A nanobody against a YbaB/EbfC family protein

The starting design is a nanobody that meets a mostly helical, highly charged face of its target, a YbaB/EbfC family nucleoid-associated protein from Actinomycetota. All structures and effects on binding described here, however believable, are computed and not measured.

Target, possibly a single domain: MDGDLDRRLAAMVQQAQVQAQQIQDVQREIGVSTVTGRAGNGMVNVTVRGTGQITDISIDPDAVRYYDAGTLGAVVLEAVNDGVRRAVTLARDRYAEVMPDTRPFDQVLAQLDDGTQRGRPTDDTGTDYGSW

Starting nanobody: QVQLVESGGGLVQAGGSLRLSCAASGITFSDSNLAWYRQDPGKQRALVARITRSGGTSYDDSVKGRFTISRDNAKNTVHLQMNSLKPEDTAVYYCNAFDFSTRQRYWGQGTQVTVSS

Computed backbone of the complex, before any changes:
């Protein structure tokens, strides 16, 4: 009994240490992973690190012919939010290999979808930008 | 049962390109994270690139900008486009899948890539 319990406890501690190392490895991989958020029919592209940091915003020069400044700002916001959503999704899917509970990521994604859908640019002038 | 079959390896001159392919069967491919690993002689397998079930990608620093991982869920294939190859890219490349429906990790047999200087 005592020797068997000791072996079982030692195995449990070892398994927890292995899982902790796996989680740290995933966190490191996420830190160097990237996704691209897009809007404006592909004219605005935002590079987002798996941790959520935005590292680049690329705007096609033609975008300034198609959008005034206010509209361009909204399109950039849409691309940023698309990129953040994709970064959270990447993290969720990678962490899911080593963690049983991804509900925190699912909650973040739900909040992002609710907030960004209401603020996403729509064209009330009848012009379709094809951002679908 | 589960099979991951790599193809597309071979001998190529430095600066050249190869496209590796991995055909998967017996897994829920669309609900799997896919990756390519490489193994140098006497060393452990190291991650080259990963593509998650939602399409997010990650790359080892040594291959960023030169290699592109992609997946085709309709054909159950994952690919590694290898451009601007260098002699240090010489290794056995392995396809890897983590199937969330079974929570099992599977490996292919490996395909040799040799880059001559």
């Amino acid at each position: 009994m005592d020797g068997d319990l000791d072996r079982r406890l030692a195995a449990m501690v070892q398994q927890a240490q292995v899982q902790a190392q796996q989680i740290q490895d995933v966190q490191r991989e996420i830190g160097v992973s990237t996704v691209t958020g897009r809007a404006g029919n592909g004219m605005v592209n935002v590079t987002v690190r798996g941790t959520g940091q935005i590292t680049d915003i690329s705007i096609d020069p033609d975008a300034v012919r198609y959008y005034d400044a206010g509209t361009l700002g909204a399109v950039v916001l849409e691309a940023v939010n698309d990129g953040v959503r994709r970064a959270v999704t990447l993290a969720r899917d990678r962490y899911a290999e080593v963690m049983p509970d991804t509900r925190p990521f699912d909650q973040v994604l739900a909040q992002l979808d609710d907030g960004t859908q209401r603020g996403r640019p729509t064209d009330d002038t009848g012009t379709d930008y094809g951002s679908w | 049962q589960v099979q991951l079959v790599e193809s597309g390896g071979g001998l190529v001159q430095a600066g050249g390109s190869l496209r590796l392919s991995c055909a998967a069967s017996g897994i829920t491919f669309s609900d799997s994270n896919l990756a390519w690993y490489r193994q140098d002689p006497g060393k452990q397998r190291a991650l080259v690139a990963r593509i998650t079930r939602s399409g997010g990608t990650s790359y080892d620093d040594s291959v960023k900008g030169r290699f592109t991982i992609s997946r085709d869920n309709a054909k159950n294939t994952v690919h590694l486009q290898m451009n601007s190859l260098k002699p240090e890219d010489t290794a056995v490349y392995y396809c890897n899948a983590f199937d969330f429906s079974t929570r099992q990790r599977y490996w292919g047999q490996g395909t040799q890539v040799t880059v001559s200087s």

Numbering is sequential along each chain, not by an antibody scheme. In CDR2, the binder's Arg50 and Ser58 reach target Glu29, while its Thr52, Arg53 and Ser54 gather around target Asp93. Binder Asn33 in CDR1 bridges target Asp93 and Glu97, and CDR3 covers target Ala96 and Glu97. Each step is made on, and compared with, the best design so far.

Problem. What follows from changing the binder's arginine 53 to tyrosine and serine 58 to arginine, both in CDR2?

Solution. The modelled interaction gets much weaker, and no reliable placement emerges. Tyrosine cannot keep Arg53's salt bridge to target Asp93, and arginine may crowd the spot where Ser58 hydrogen-bonds to target Glu29. Either could be responsible.

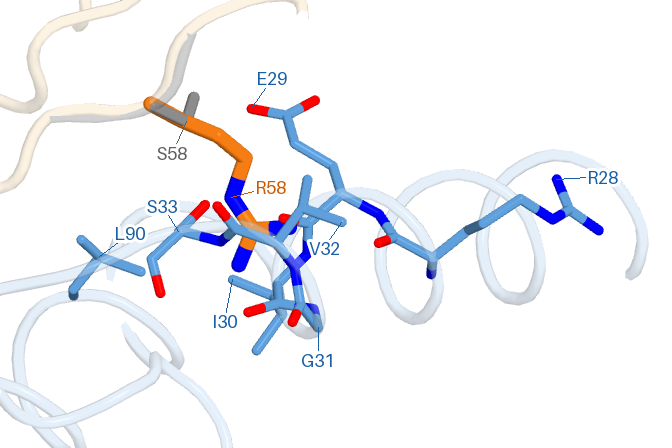
Serine 58 to arginine, overlaid on the earlier pose near target Glu29 and Ser33, with the old side chain gray, the new orange and target residues blue. Only one of the repeated predictions is pictured each time, with dashes for its possible hydrogen bonds; the description keeps to bonds found in a majority of the models.

Problem. What about serine 58 to leucine alone?

Solution. The modelled interaction gets stronger, and Leu58 is carried forward. It gives up the hydrogen bond and rests against target Glu29 and Ser33, suggesting that nonpolar contact is worth more here.

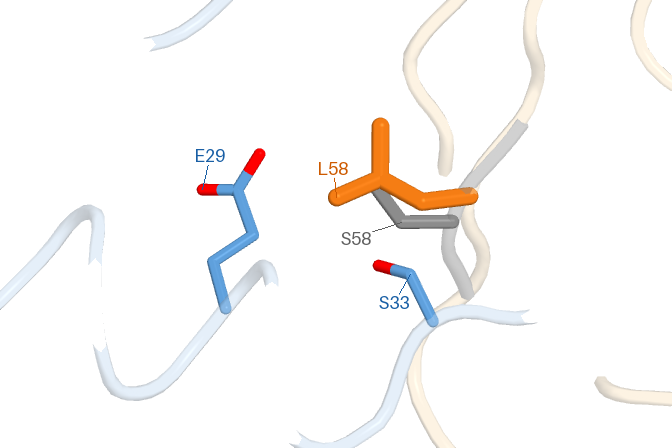
Serine 58 to leucine, beside target Glu29 and Ser33.

Problem. How do arginine 50 to tyrosine and arginine 53 to lysine fare?

Solution. By the model, this variant is far less likely to bind. Its position is uncertain, but tyrosine cannot replace Arg50's salt bridge to target Glu29. Lysine keeps the charge, though it may suit target Asp93 less well.

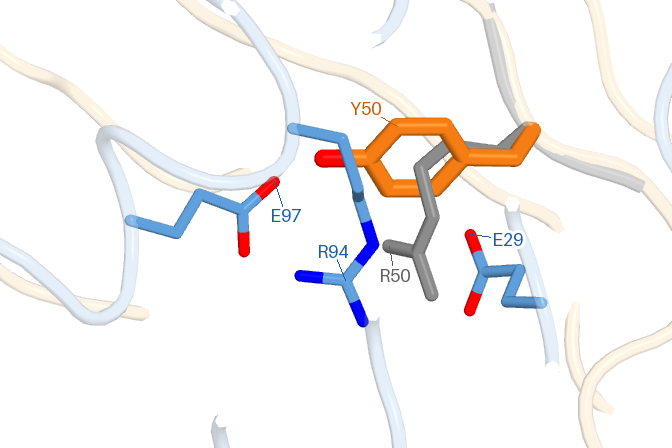
Arginine 50 to tyrosine, overlaid on the earlier pose near target Glu29, Arg94 and Glu97.

Problem. What happens with arginine 53 to threonine, glycine 56 to proline and, in CDR3, phenylalanine 100 to threonine?

Solution. The modelled interaction weakens sharply, leaving no dependable pose. The threonines remove the charge facing target Asp93 and the ring covering target Ala96 and Glu97. Proline might also distort CDR2 where Gly56 grazed target Leu90.

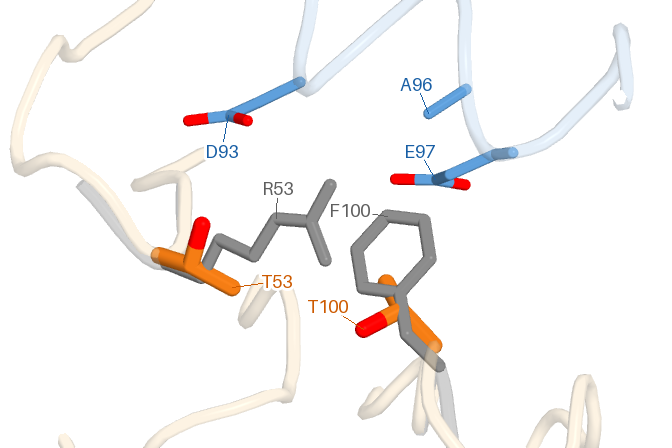
Threonines at 53 and 100, overlaid on the earlier pose near target Asp93, Ala96 and Glu97.

Problem. Suppose asparagine 33 goes to arginine, serine 54 to histidine and leucine 58 to histidine?

Solution. Binding becomes much less likely by the model, which cannot settle on a pose. Binder Asn33 and Ser54 both hydrogen-bonded to target Asp93, and larger residues may not fit there. Histidine also makes position 58 more polar.

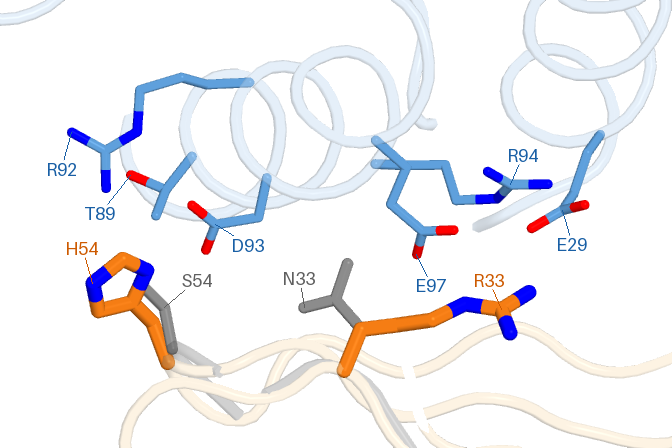
Arginine 33 and histidine 54, overlaid on the earlier pose near target Asp93 and Glu97.

Problem. In CDR3, what comes of phenylalanine 98 to lysine and phenylalanine 100 to aspartate?

Solution. A much weaker modelled interaction results, with no trustworthy placement. Both rings lay against target Glu97. Lysine could in principle pair with it, but aspartate may repel it, and the aromatic cover is gone.

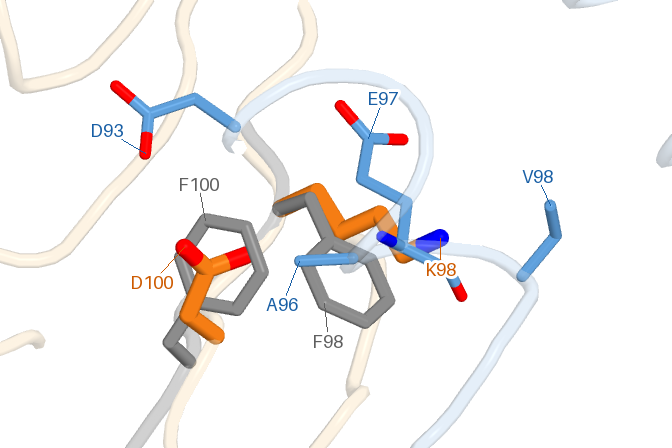
Lysine 98 and aspartate 100, overlaid on the earlier pose near target Ala96 and Glu97.

Problem. What is the effect of arginine 50 to serine, serine 54 to isoleucine and leucine 58 to serine?

Solution. The model rates binding far less likely and leaves the pose unresolved. The substitutions remove the charge facing target Glu29, a hydroxyl beside target Asp93 and the earlier gain at 58, so the losses may add up.

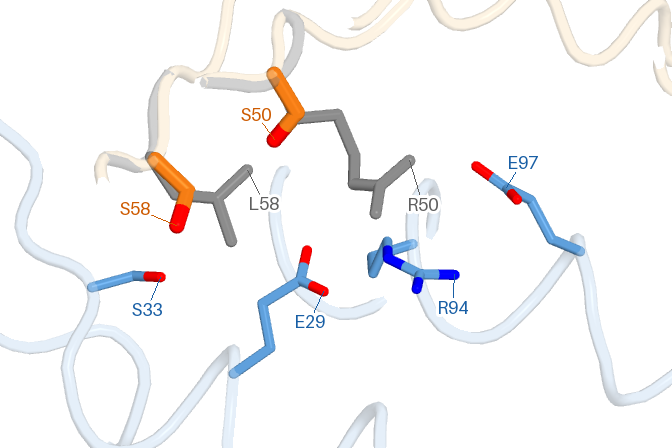
Serines at 50 and 58, overlaid on the earlier pose near target Glu29, Ser33 and Arg94.

Problem. What of leucine 34 to valine in CDR1, with threonine 52 to valine and leucine 58 to isoleucine?

Solution. The modelled interaction strengthens, and all three are kept. Val52 retains threonine's contact with target Asp93 and adds Leu90 and Arg94, which Ile58 now also reaches. Leucine and the carbon stem of arginine plausibly offer a greasy patch. Binder position 34 makes no steady contact before or after, and no substitution earns sole credit.

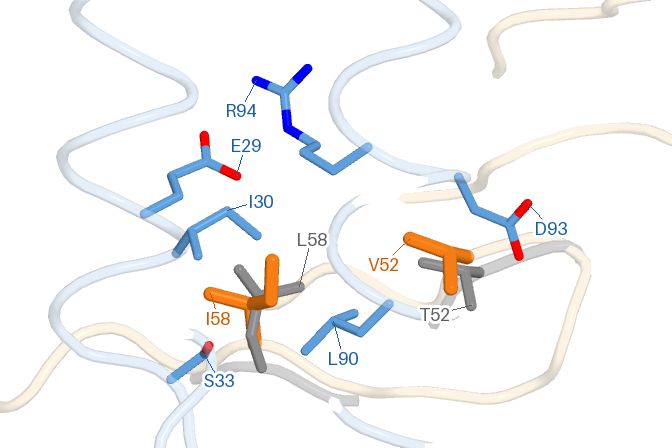
Valine 52 and isoleucine 58, with target Glu29, Ser33, Leu90, Asp93 and Arg94.

Problem. How does valine 52 to leucine compare?

Solution. It is much less likely to bind, by the model, and cannot be placed reliably. Threonine and valine both fit, so the space between target Leu90, Asp93 and Arg94 probably needs a short, beta-branched side chain.

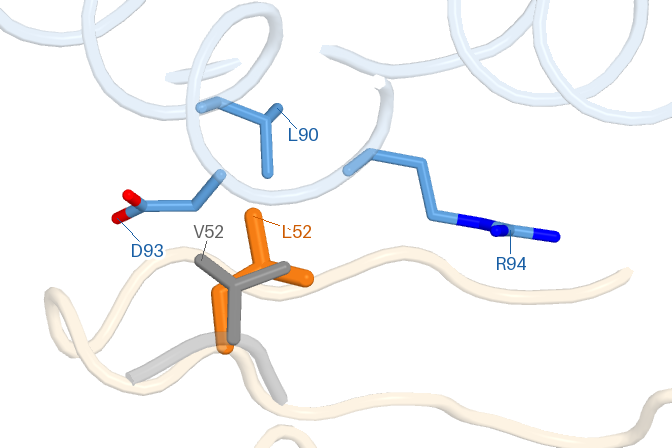
Valine 52 to leucine, overlaid on the earlier pose near target Leu90, Asp93 and Arg94.

Problem. What do arginine 50 to asparagine and tyrosine 59 to proline do?

Solution. They greatly weaken the modelled interaction, and no clear pose remains. Arg50 by now pairs with both Glu29 and Glu97 of the target, which neutral asparagine cannot match. Tyr59 only brushed target Val32, but proline could disturb the binder's backbone.

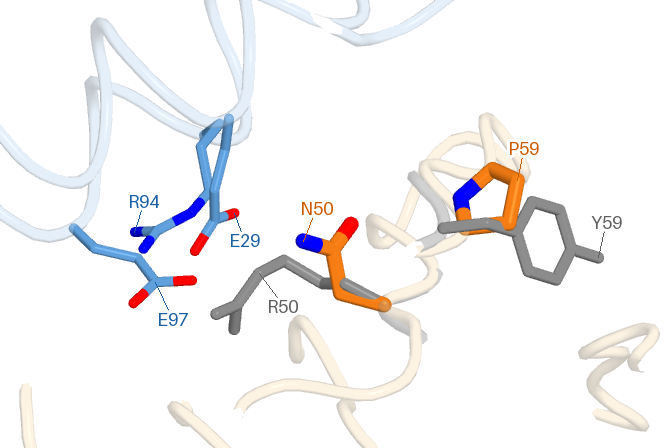
Asparagine 50 and proline 59, overlaid on the earlier pose near target Glu29, Arg94 and Glu97.

Problem. Take arginine 53 to threonine with isoleucine 58 to leucine. What results?

Solution. The modelled interaction is far weaker. Thr53 hardly reaches target Asp93, and Leu58 loses target Arg94 while keeping Glu29, Ser33 and Leu90. Since leucine served well earlier, the missing salt bridge at 53 is the likelier cause.

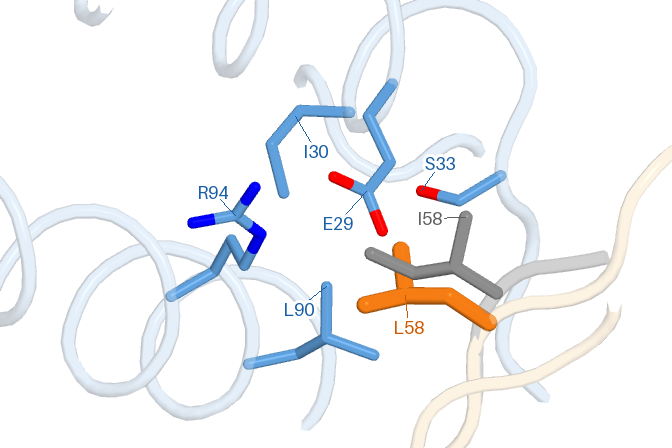
Isoleucine 58 to leucine, with target Glu29, Ser33, Leu90 and Arg94.

Problem. What if isoleucine 58 goes to arginine and, in CDR3, arginine 103 to methionine?

Solution. The chance of binding drops steeply, by the model. The nanobody adopts a different pose, with Arg58 against target Glu97 and Met103 against target Arg28 and Val32. Losing Ile58's nonpolar contacts and Arg103's hydrogen bonds to the backbone of target Ala96 and Glu97 may have undone the original fit.

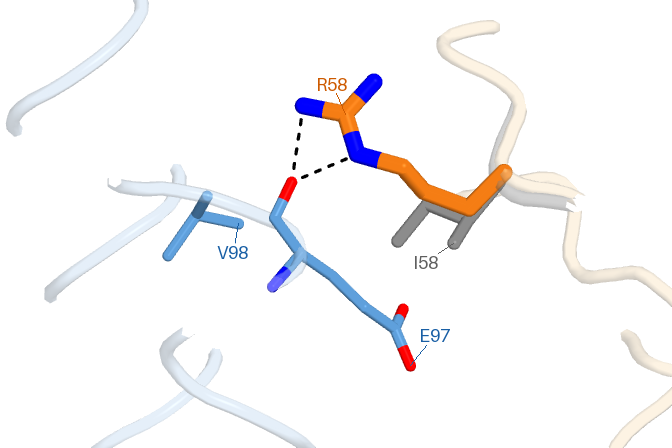
Isoleucine 58 to arginine near target Glu97 and Val98, with the old binder overlaid on the new pose.

Problem. How about tyrosine 59 to glutamate, phenylalanine 98 to histidine and arginine 103 to leucine?

Solution. The modelled interaction gets much weaker, without a convincing pose. Leucine cannot make Arg103's hydrogen bonds to the target backbone, and histidine offers target Glu97 a smaller, more polar ring. Tyr59's faint contact says little about the glutamate's role.

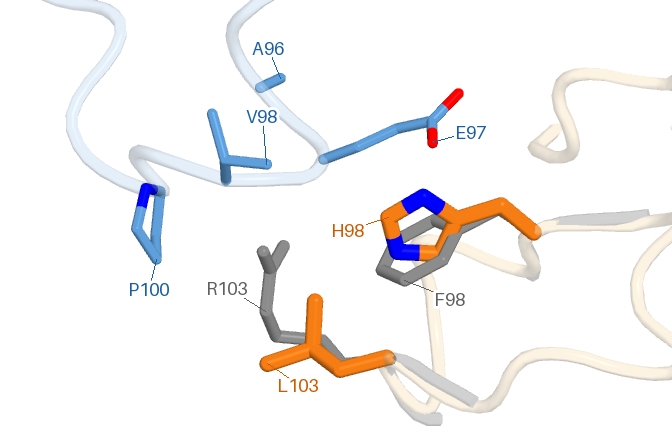
Histidine 98 and leucine 103, overlaid on the earlier pose near target Ala96, Glu97 and Pro100.

Problem. What does phenylalanine 100 to leucine do by itself?

Solution. The modelled interaction stays about level, and Phe100 is retained. Leucine covers the same target residues, Ala96 and Glu97, so nonpolar bulk seems sufficient without a ring.

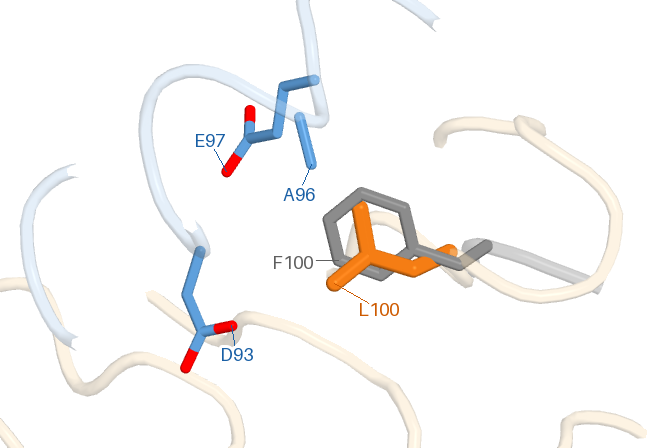
Phenylalanine 100 to leucine, with target Ala96 and Glu97.

Problem. In CDR2, what follows from glycine 55 to aspartate and glycine 56 to isoleucine?

Solution. By the model, binding is more likely, and both are kept. Where Gly56 only skimmed target Leu90, Ile56 lies against Arg86, Thr89 and Leu90, plausibly extending the nonpolar patch. Position 55 has no steady contact either way, though Asp55 could act indirectly. Elsewhere, binder Lys64 gains a hydrogen bond to target Thr34, while Arg50 loses its salt bridge to target Glu97.

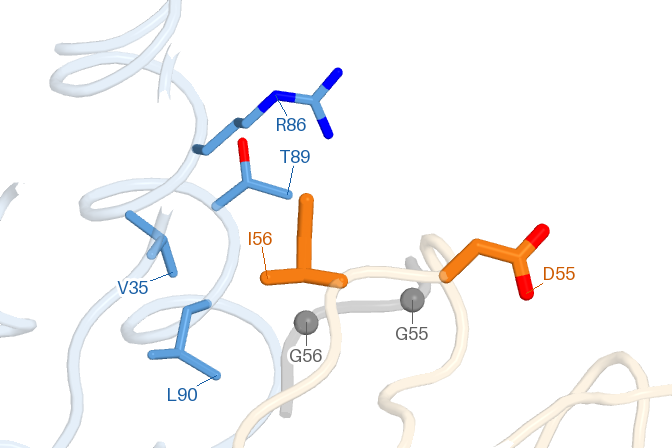
Aspartate 55 and isoleucine 56, with target Arg86, Thr89 and Leu90.

Problem. What comes of asparagine 33 to lysine, arginine 50 to tryptophan and arginine 103 to tyrosine?

Solution. The modelled interaction falls off sharply, and the placement is uncertain. The binder's polar links to target Glu29, Asp93, Ala96 and Glu97 are all put at risk, and tryptophan may be too bulky.

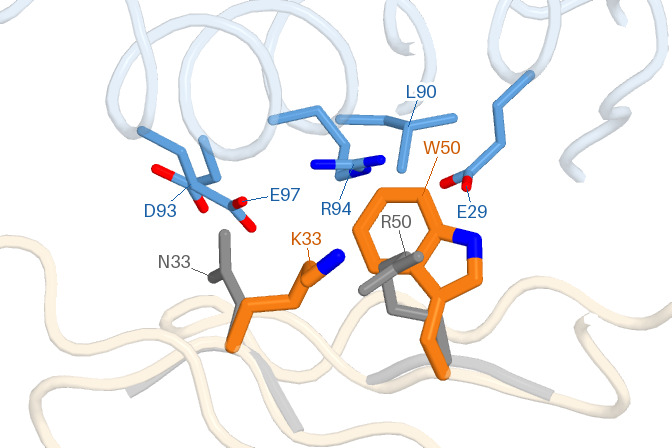
Lysine 33 and tryptophan 50, overlaid on the earlier pose near target Glu29, Asp93 and Glu97.

The best design overall carries Val34, Val52, Asp55, Ile56 and Ile58. It has a confidently predicted interface and, by the model, is far more likely to bind than the start.

Final nanobody: QVQLVESGGGLVQAGGSLRLSCAASGITFSDSNVAWYRQDPGKQRALVARIVRSDITIYDDSVKGRFTISRDNAKNTVHLQMNSLKPEDTAVYYCNAFDFSTRQRYWGQGTQVTVSS

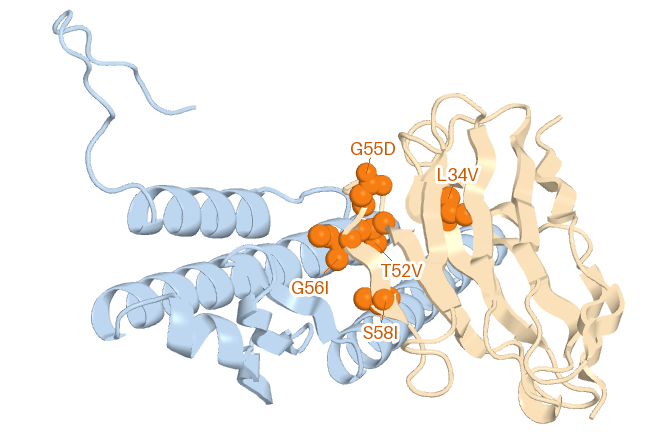
The final complex, with the target pale blue, the binder pale orange and side chains that differ from the start as orange spheres.

For this target, the predictions favor nonpolar side chains in CDR2, around target Leu90 and Arg94: a compact valine at binder position 52 and isoleucines at 56 and 58. They also favor keeping the partners of the target's acidic residues: Arg50 for Glu29, Arg53 and Ser54 for Asp93, and Asn33 and Arg105 for Glu97. In CDR3, they favor Phe98, phenylalanine or leucine at 100, and Arg103 to hydrogen-bond to the target backbone.

The clearest thing to avoid is leucine at 52. Replacing Arg50, Arg53 or Arg103, putting arginine or histidine at 58, making 98 or 100 polar, and adding proline to CDR2 also go with much weaker predicted binding, although these are only tested alongside other substitutions.